The target is an Rrf2 family transcriptional regulator from Bacillota.

Target sequence: MQFSSRLNLACHILLYLAEYQDTQKVTSEVLSATTGVNAVNVRKTLCLLKAANLIEVRPGIGGTFLTRRPAEITLADVFDAVEDKEAPLFPMHANPNRNCPVGRSIGSVMDARIHVLEDALHSEMKHMTIQQMQDDMHSLLQHENTSSDATEKHA

Starting minibinder sequence: NIANLSKEEKERLFIKKAQQLFKLEEQGEDNDEEADRIFYEIMELMDQGDPDLYEIAKRAMREHDEEREEQQ

Here is the predicted structure of the unmutated complex.
């Protein structure tokens, strides 16, 4: 597992789809505009999400759609789709000195501990869903509207 | 016809299409129509349901990222 900006970008894309797929044609150009990320990185991310069967593209009409409800898509699913599972979350330095007892043992010593941390992180991600993130977004936007309405009444 | 290709032929075609798509995007030209066409061809290839396409997609993304780093 490895942290990168890909997870956040993928979540942004999936949130946009959860919100708008039924009212707009969501293309890679639309996603590039909302994310502020160039089309190549958007299309790379869409390829990964498609390969994980989290999105589909409908022939004829085009546009991008979720394959399942937002509540059925976990942060772990998204992480597994866009990050290299074979790349360690905490990569080992490349060339420890194997003529040193510490240098030749550090990989094995750290591996067990890193594995526990990776499992704990992945387990927590299984409880976070795109639906929860969409609910959070709606709550934030409702707070903005309520504040704006109160201001308008006094104006 | 994609349906008539072997698994290895589909993998090679996928990698080729992915590299073509990313090269168009990197050139900084307004090639959105051509890029979308290649993108939908990639989507169709993935719809063939080959079990290893997920790992092929990740490898193609990694190789493209490495090529960009070498060019910088």
């Amino acid at each position: 597992m490895q942290f990168s900006s890909r997870l956040n970008l993928a979540c942004h894309i999936l949130l946009y789809l959860a919100e708008y797929q039924d009212t707009q044609k969501v293309t890679s150009e639309v996603l590039s505009a909302t994310t502020g990320v160039n089309a190549v990185n958007v299309r790379k991310t869409l390829c990964l999400l498609k390969a994980a069967n989290l999105i589909e593209v409908r022939p004829g009409i085009g546009g991008t759609f979720l394959t399942r409800r937002p509540a059925e898509i976990t942060l772990a699913d998204v992480f597994d789709a866009v990050e290299d599972k074979e790349a360690p979350l905490f990569p080992m330095h490349a060339n420890p000195n194997r003529n040193c007892p510490v240098g030749r043992s550090i990989g094995s010593v750290m591996d067990a501990r890193i594995h526990v941390l990776e499992d704990a992180l992945h387990s927590e991600m299984k409880h976070m869903t795109i639906q929860q993130m969409q609910d959070d977004m709606h709550s934030l936007l409702q707070h903005e509207n309520t504040s704006s309405d109160a201001t308008e009444k006094h104006a | 016809n994609i349906a008539n290709l072997s698994k290895e032929e589909k993998e090679r075609l996928f990698i080729k299409k992915a590299q073509q798509l990313f090269k168009l995007e990197e050139q900084g030209e307004d090639n959105d129509e051509e890029a979308d066409r290649i993108f939908y061809e990639i989507m169709e290839l993935m719809d063939q349901g080959d079990p290893d396409l997920y790992e092929i997609a990740k490898r193609a993304m990694r190789e493209h990222d490495e090529e960009r780093e070498e060019q910088q």

All structures and changes in binding described here came from computation, not from measurement.

## Step 1: E29P and Y54H

Binder E29, in a loop, had no lasting contact with the target. Y54, on helix 3, lay against target A51 and A52 and hydrogen-bonded to the backbone of D80. With E29P and Y54H, the design was a better predicted binder than the start and became the reference, the design on which the next replacements were made. H54 touched target A51 and A81 and bonded to the A81 backbone, while P29 stayed off the interface. The smaller ring may have fitted better, or proline may have stiffened the loop; neither was tested alone.

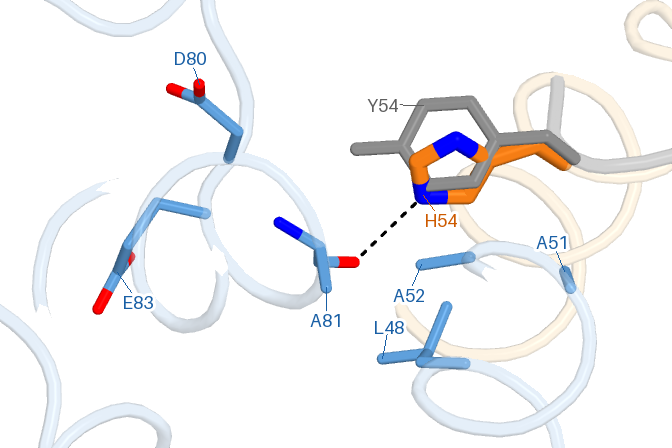
Y54H near target A51, A52, D80 and A81, with the old side chain gray, the new one orange and target residues blue. Only one of the repeated predictions is pictured each time, with dashes for its possible hydrogen bonds; the discussion ignores those that don't recur across predictions.

## Step 2: R62L

R62L removed a helix 3 arginine that rested against target D84 and formed a salt bridge with it. The replacement was predicted to improve binding and was kept. Leucine still touched D84 and also reached target R6 and L48, while binder R59 took over the salt bridge and D36 gained a hydrogen bond to target S28. The likely benefit was broader nonpolar packing, with less positive charge beside target R6.

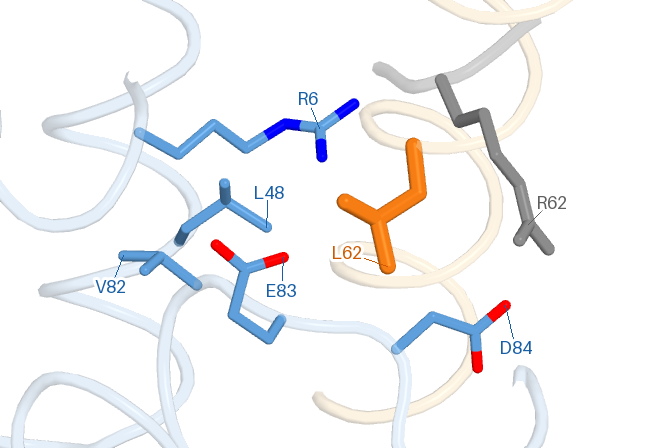
R62L among target R6, L48 and D84.

## Step 3: A35F

On helix 2, A35F enlarged an alanine that only grazed target R43. The variant ranked worse and was dropped. The ring settled against target V40 and R43, but binder E25 and D32 lost their salt bridges to R43, with E25 turning to target K44. The added bulk probably disturbed the charge pairing around that arginine.

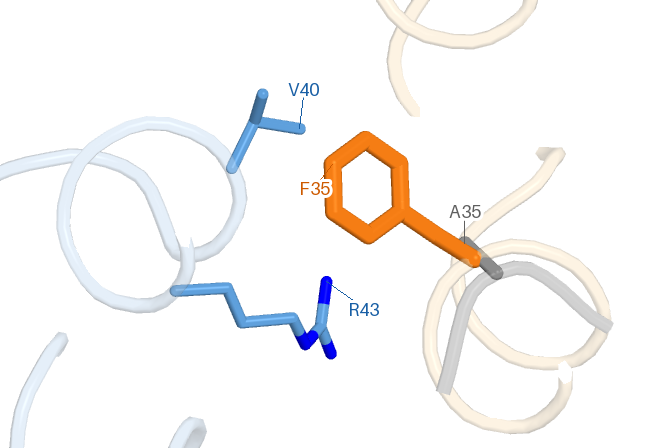
A35F beside target V40 and R43.

## Step 4: R59P and R68E

Both replacements lay in helix 3, where R59 paired with target D84 and R68 sat near the like charge of target K44. Together, R59P and R68E gave a far poorer predicted binder, so the reference stood. Neither new residue held a contact with the target, and binder K58 lost its hydrogen bond to the target E83 backbone. Proline removed a salt bridge and, lacking an amide hydrogen, may have distorted the helix, outweighing any relief of repulsion at position 68.

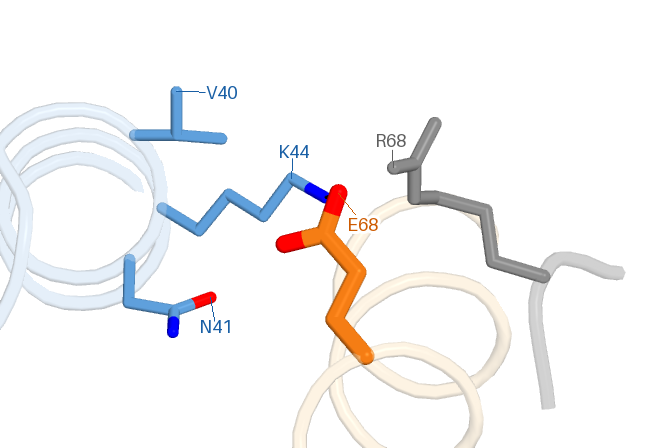
R68E near target V40, N41 and K44, with the old binder superimposed on the new pose.

## Step 5: E25F

E25F replaced a helix 1 glutamate that touched target V40 and formed a salt bridge with R43. Predicted binding was essentially unchanged, and glutamate was retained. Phenylalanine spread over target V40, R43 and K44, so the extra packing may have roughly paid for the lost charge pair.

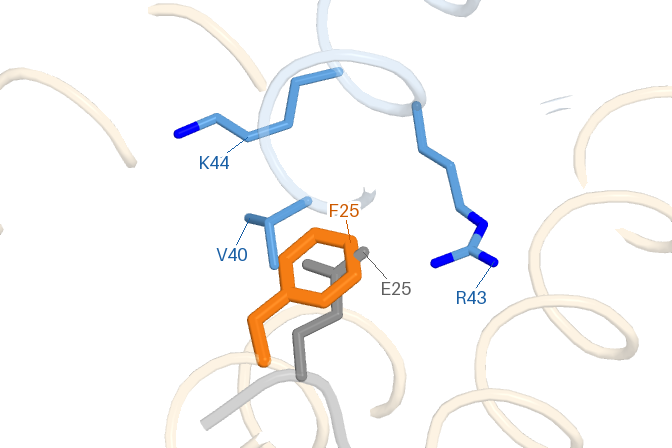
E25F with target V40, R43 and K44.

## Step 6: F39R and Y40I

F39R and Y40I changed neighboring aromatics on helix 2. F39 had covered target R43 and L46, and Y40 had leaned on target V57. The design ranked far worse and was discarded. It could not be placed reliably on the target, leaving its contacts unknown. A plausible cause was the positive charge introduced beside target R43 where a nonpolar ring had been, though the loss of tyrosine may also have mattered.

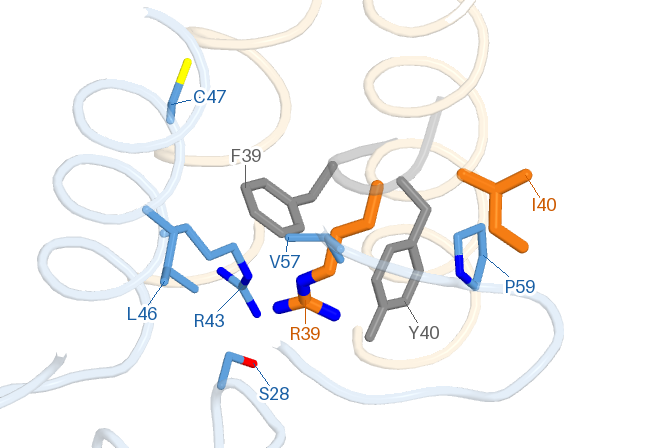
F39R and Y40I near target R43, L46 and V57, with the variant superimposed on the earlier design's pose.

## Step 7: L21M and K58I

Binder L21, on helix 1, only brushed target R43. K58, on helix 3, lay along target L48 and hydrogen-bonded to the backbone at D80 and E83. Combining L21M with K58I was predicted to impair binding greatly, and neither was kept. M21 remained marginal, while I58 touched target L48 and A51 without the hydrogen bonds. Those bonds were the likelier loss, since a positive donor suits the exposed carbonyls where a target helix ends.

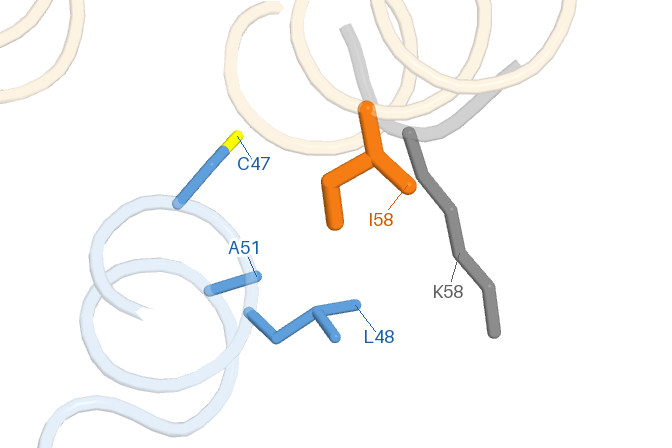
K58I near target C47, L48 and A51, with the old binder superimposed on the new pose.

## Step 8: Y40E and M61Y

This step paired Y40E with M61Y. Y40 had contacted target V57, and M61, on helix 3, had nestled among target K44, C47 and L48. The result was a poorer predicted binder, which was set aside. E40 did not engage the target. Y61 kept K44 and C47, but both it and binder L62 lost L48. The rigid ring may have been too bulky there, and glutamate was probably a poor partner for valine.

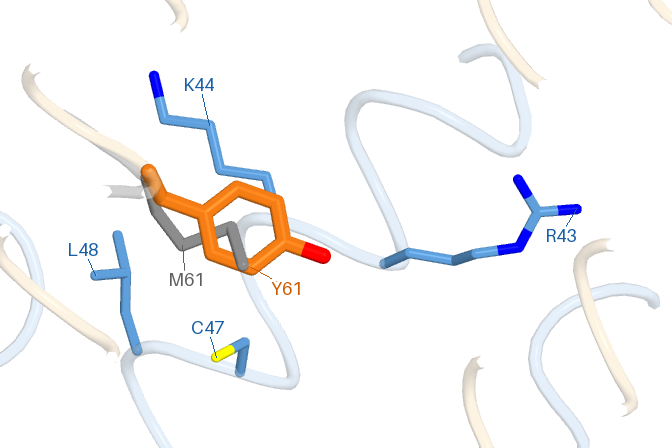
M61Y beside target K44, C47 and L48.

## Step 9: K58R

K58R exchanged the lysine that touched target L48 and bonded to the D80 and E83 backbone. The variant ranked about level with the reference, which kept lysine. Arginine preserved those contacts and added a hydrogen bond to the target A81 backbone. Either long, positive donor appeared to serve, with no evident benefit from the extra bond.

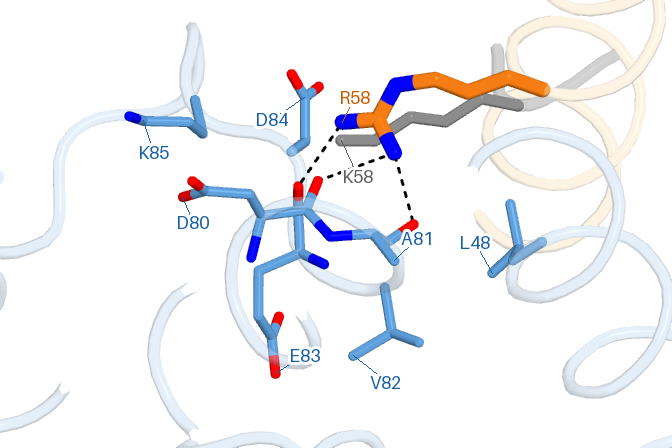
K58R with target L48, D80, A81 and E83.

## Step 10: M46L and M61V

M46L and M61V shortened two binder methionines. M46, on helix 2, had touched target C47, K50 and A51, and M61 had touched K44, C47 and L48. The pair was predicted to improve binding, and this design became the reference. Binder L46 retained only target K50, and V61 retained K44 and L48, while binder F39 regained contact with target C47. The mostly reduced contacts did not explain the gain. Less flexible side chains may have been easier to fix in place, but neither replacement could be credited separately.

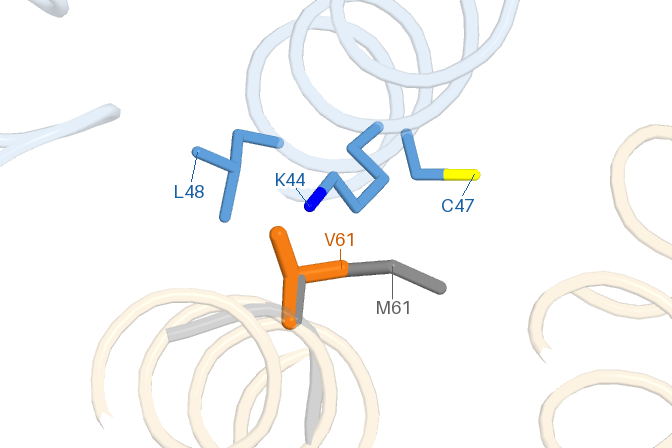
M61V beside target K44, C47 and L48.

## Step 11: M43V and L62H

Binder M43, on helix 2, spanned target C47, K50 and V57, and L62 sat against target R6 and D84. With M43V and L62H, the design ranked far worse and was not carried forward. V43 reached only V57 and H62 only D84, and binder R59 lost its salt bridge to D84. Valine was probably too short to span the patch, and the more polar histidine may have substituted poorly for leucine.

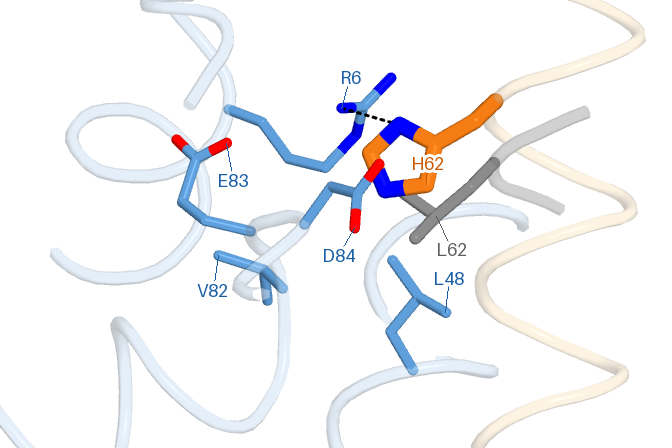
L62H among target R6, L48 and D84.

## Step 12: K16A and E34A

K16A on helix 1 and E34A on helix 2 removed charged side chains that had no persistent target partner. They made little difference to predicted binding and were not adopted. The alanines also stayed clear of the target, which probably explained the tolerance. The salt bridge from binder R59 to target D84 disappeared here too, suggesting that it was dispensable.

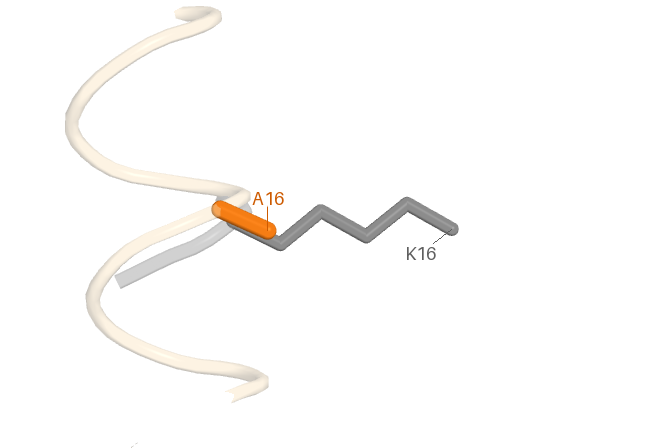
K16A, with no target residue near enough to be drawn.

## Step 13: E26D and H64N

E26D shortened a helix 1 residue with no regular target contact, and H64N replaced a helix 3 histidine resting on target K44. The variant was neither a better nor a poorer predicted binder, and the reference stayed. D26 remained unengaged, N64 hydrogen-bonded to target K44, and binder E25 gained polar contacts with target N41 and K44. Such bonds may have added little because they competed with water.

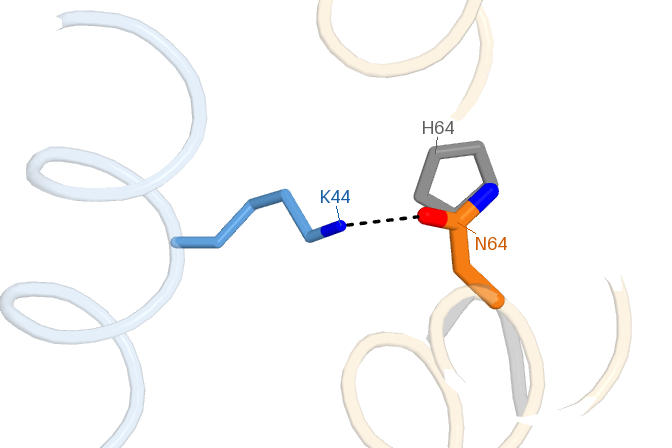
H64N next to target K44.

## Step 14: Q20E

Q20E put a negative charge on helix 1, at a glutamine that did not engage the target. The ranking was about the same, and the replacement was left out. Glutamate found no target partner either, consistent with a position outside the interface.

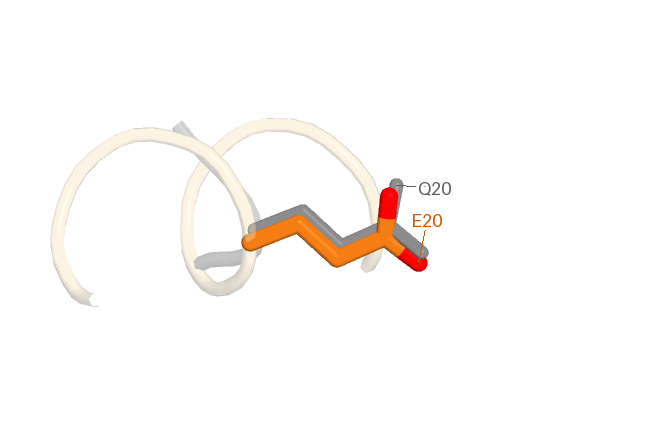
Q20E, with no target residue within drawing distance.

## Step 15: L21S and M43R

L21S changed a leucine that by now had no stable target contact, and M43R changed the methionine lying across target C47, K50 and V57. This was a far poorer predicted binder and was rejected. Its position on the target was too uncertain to assign contacts. Arginine may have been repelled by target K50 on an otherwise nonpolar patch, while serine may have weakened the binder's own packing.

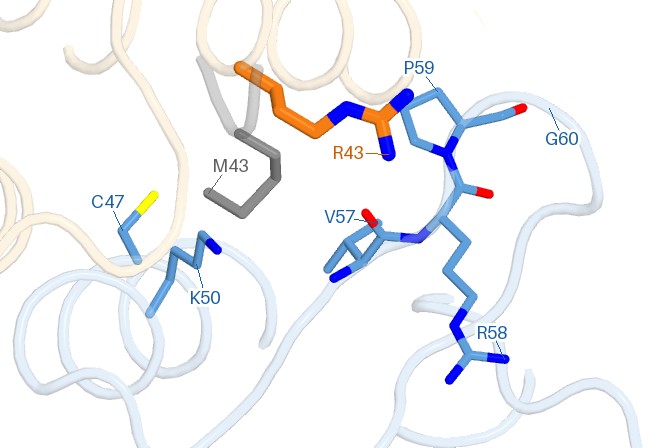
M43R near target C47, K50 and V57, with the variant superimposed on the earlier design's pose.

## Step 16: E25I and D36H

In the reference, E25 touched target V40, and D36, on helix 2, formed a salt bridge with target R43. E25I and D36H together were predicted to impair binding, so both acids stayed. I25 lay against target V40 and K44, and H36 hydrogen-bonded to target E29 and R43. Because position 25 had tolerated a hydrophobic residue in step 5, the likelier cost was trading the D36 salt bridge for hydrogen bonds.

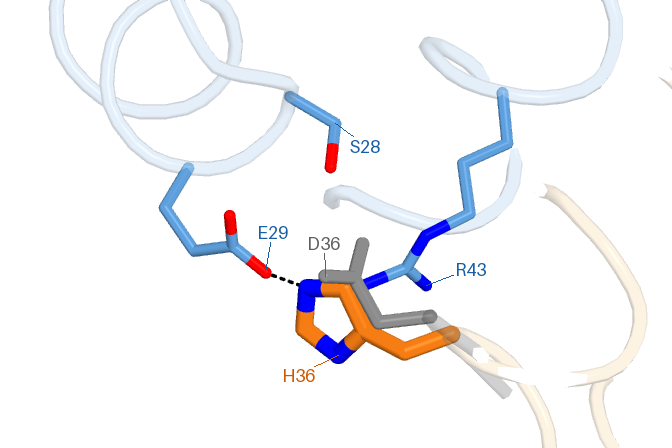
D36H with target S28, E29 and R43.

## Step 17: E25K and L46M

E25K reversed the charge of the residue touching target V40, and L46M restored methionine where binder L46 touched target K50. The design ranked far worse, leaving the reference in place. K25 lost hold of the target. M46 again reached target C47, K50 and A51, while binder F39 lost C47. Lysine was probably repelled by target R43 and K44, and methionine may have undone part of the gain from step 10.

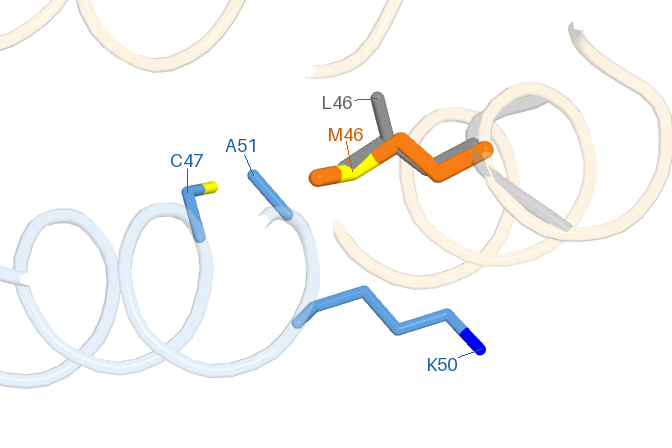
L46M beside target C47, K50 and A51.

## The final design and what the predictions favored

The best design was the reference from step 10, carrying E29P, M46L, Y54H, M61V and R62L. It was a far better predicted binder than the start, with a confidently modelled interface.

Final sequence: NIANLSKEEKERLFIKKAQQLFKLEEQGPDNDEEADRIFYEIMELLDQGDPDLHEIAKRAVLEHDEEREEQQ

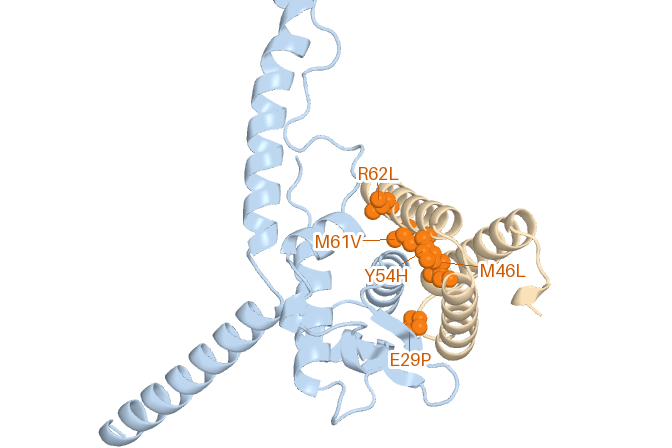
The whole final complex, with the target pale blue, the binder pale orange and side chains that differ from the start as orange spheres.

The predictions favored a nonpolar face on binder helices 2 and 3, covering the target helix from R43 to A51 and nearby V57. On the binder, this meant aromatics at 39 and 40, a long methionine at 43, compact aliphatic residues at 46 and 61, and leucine at 62, with histidine at 54 beside target A51. Only the leucine at 62 was shown to help on its own; the other preferences came from paired replacements.

Around that face, they favored complementary charges: acids at binder 32 and 36 for target R43, and lysine or arginine at 58 for the target backbone at D80 and E83. Binder D47 paired with target K50, and binder D65 with target R6 and K44, though neither was varied.

The changes to avoid, mostly seen in pairs, were positive charge at binder 25, 39 or 43, large rings at 35 or 61, proline within helix 3, a short side chain at 43, and loss of the charge at 36 or 58. Replacements at binder 16, 20, 26, 34 and 64 left predicted binding about the same, and extra contacts alone were no reliable sign of a better design.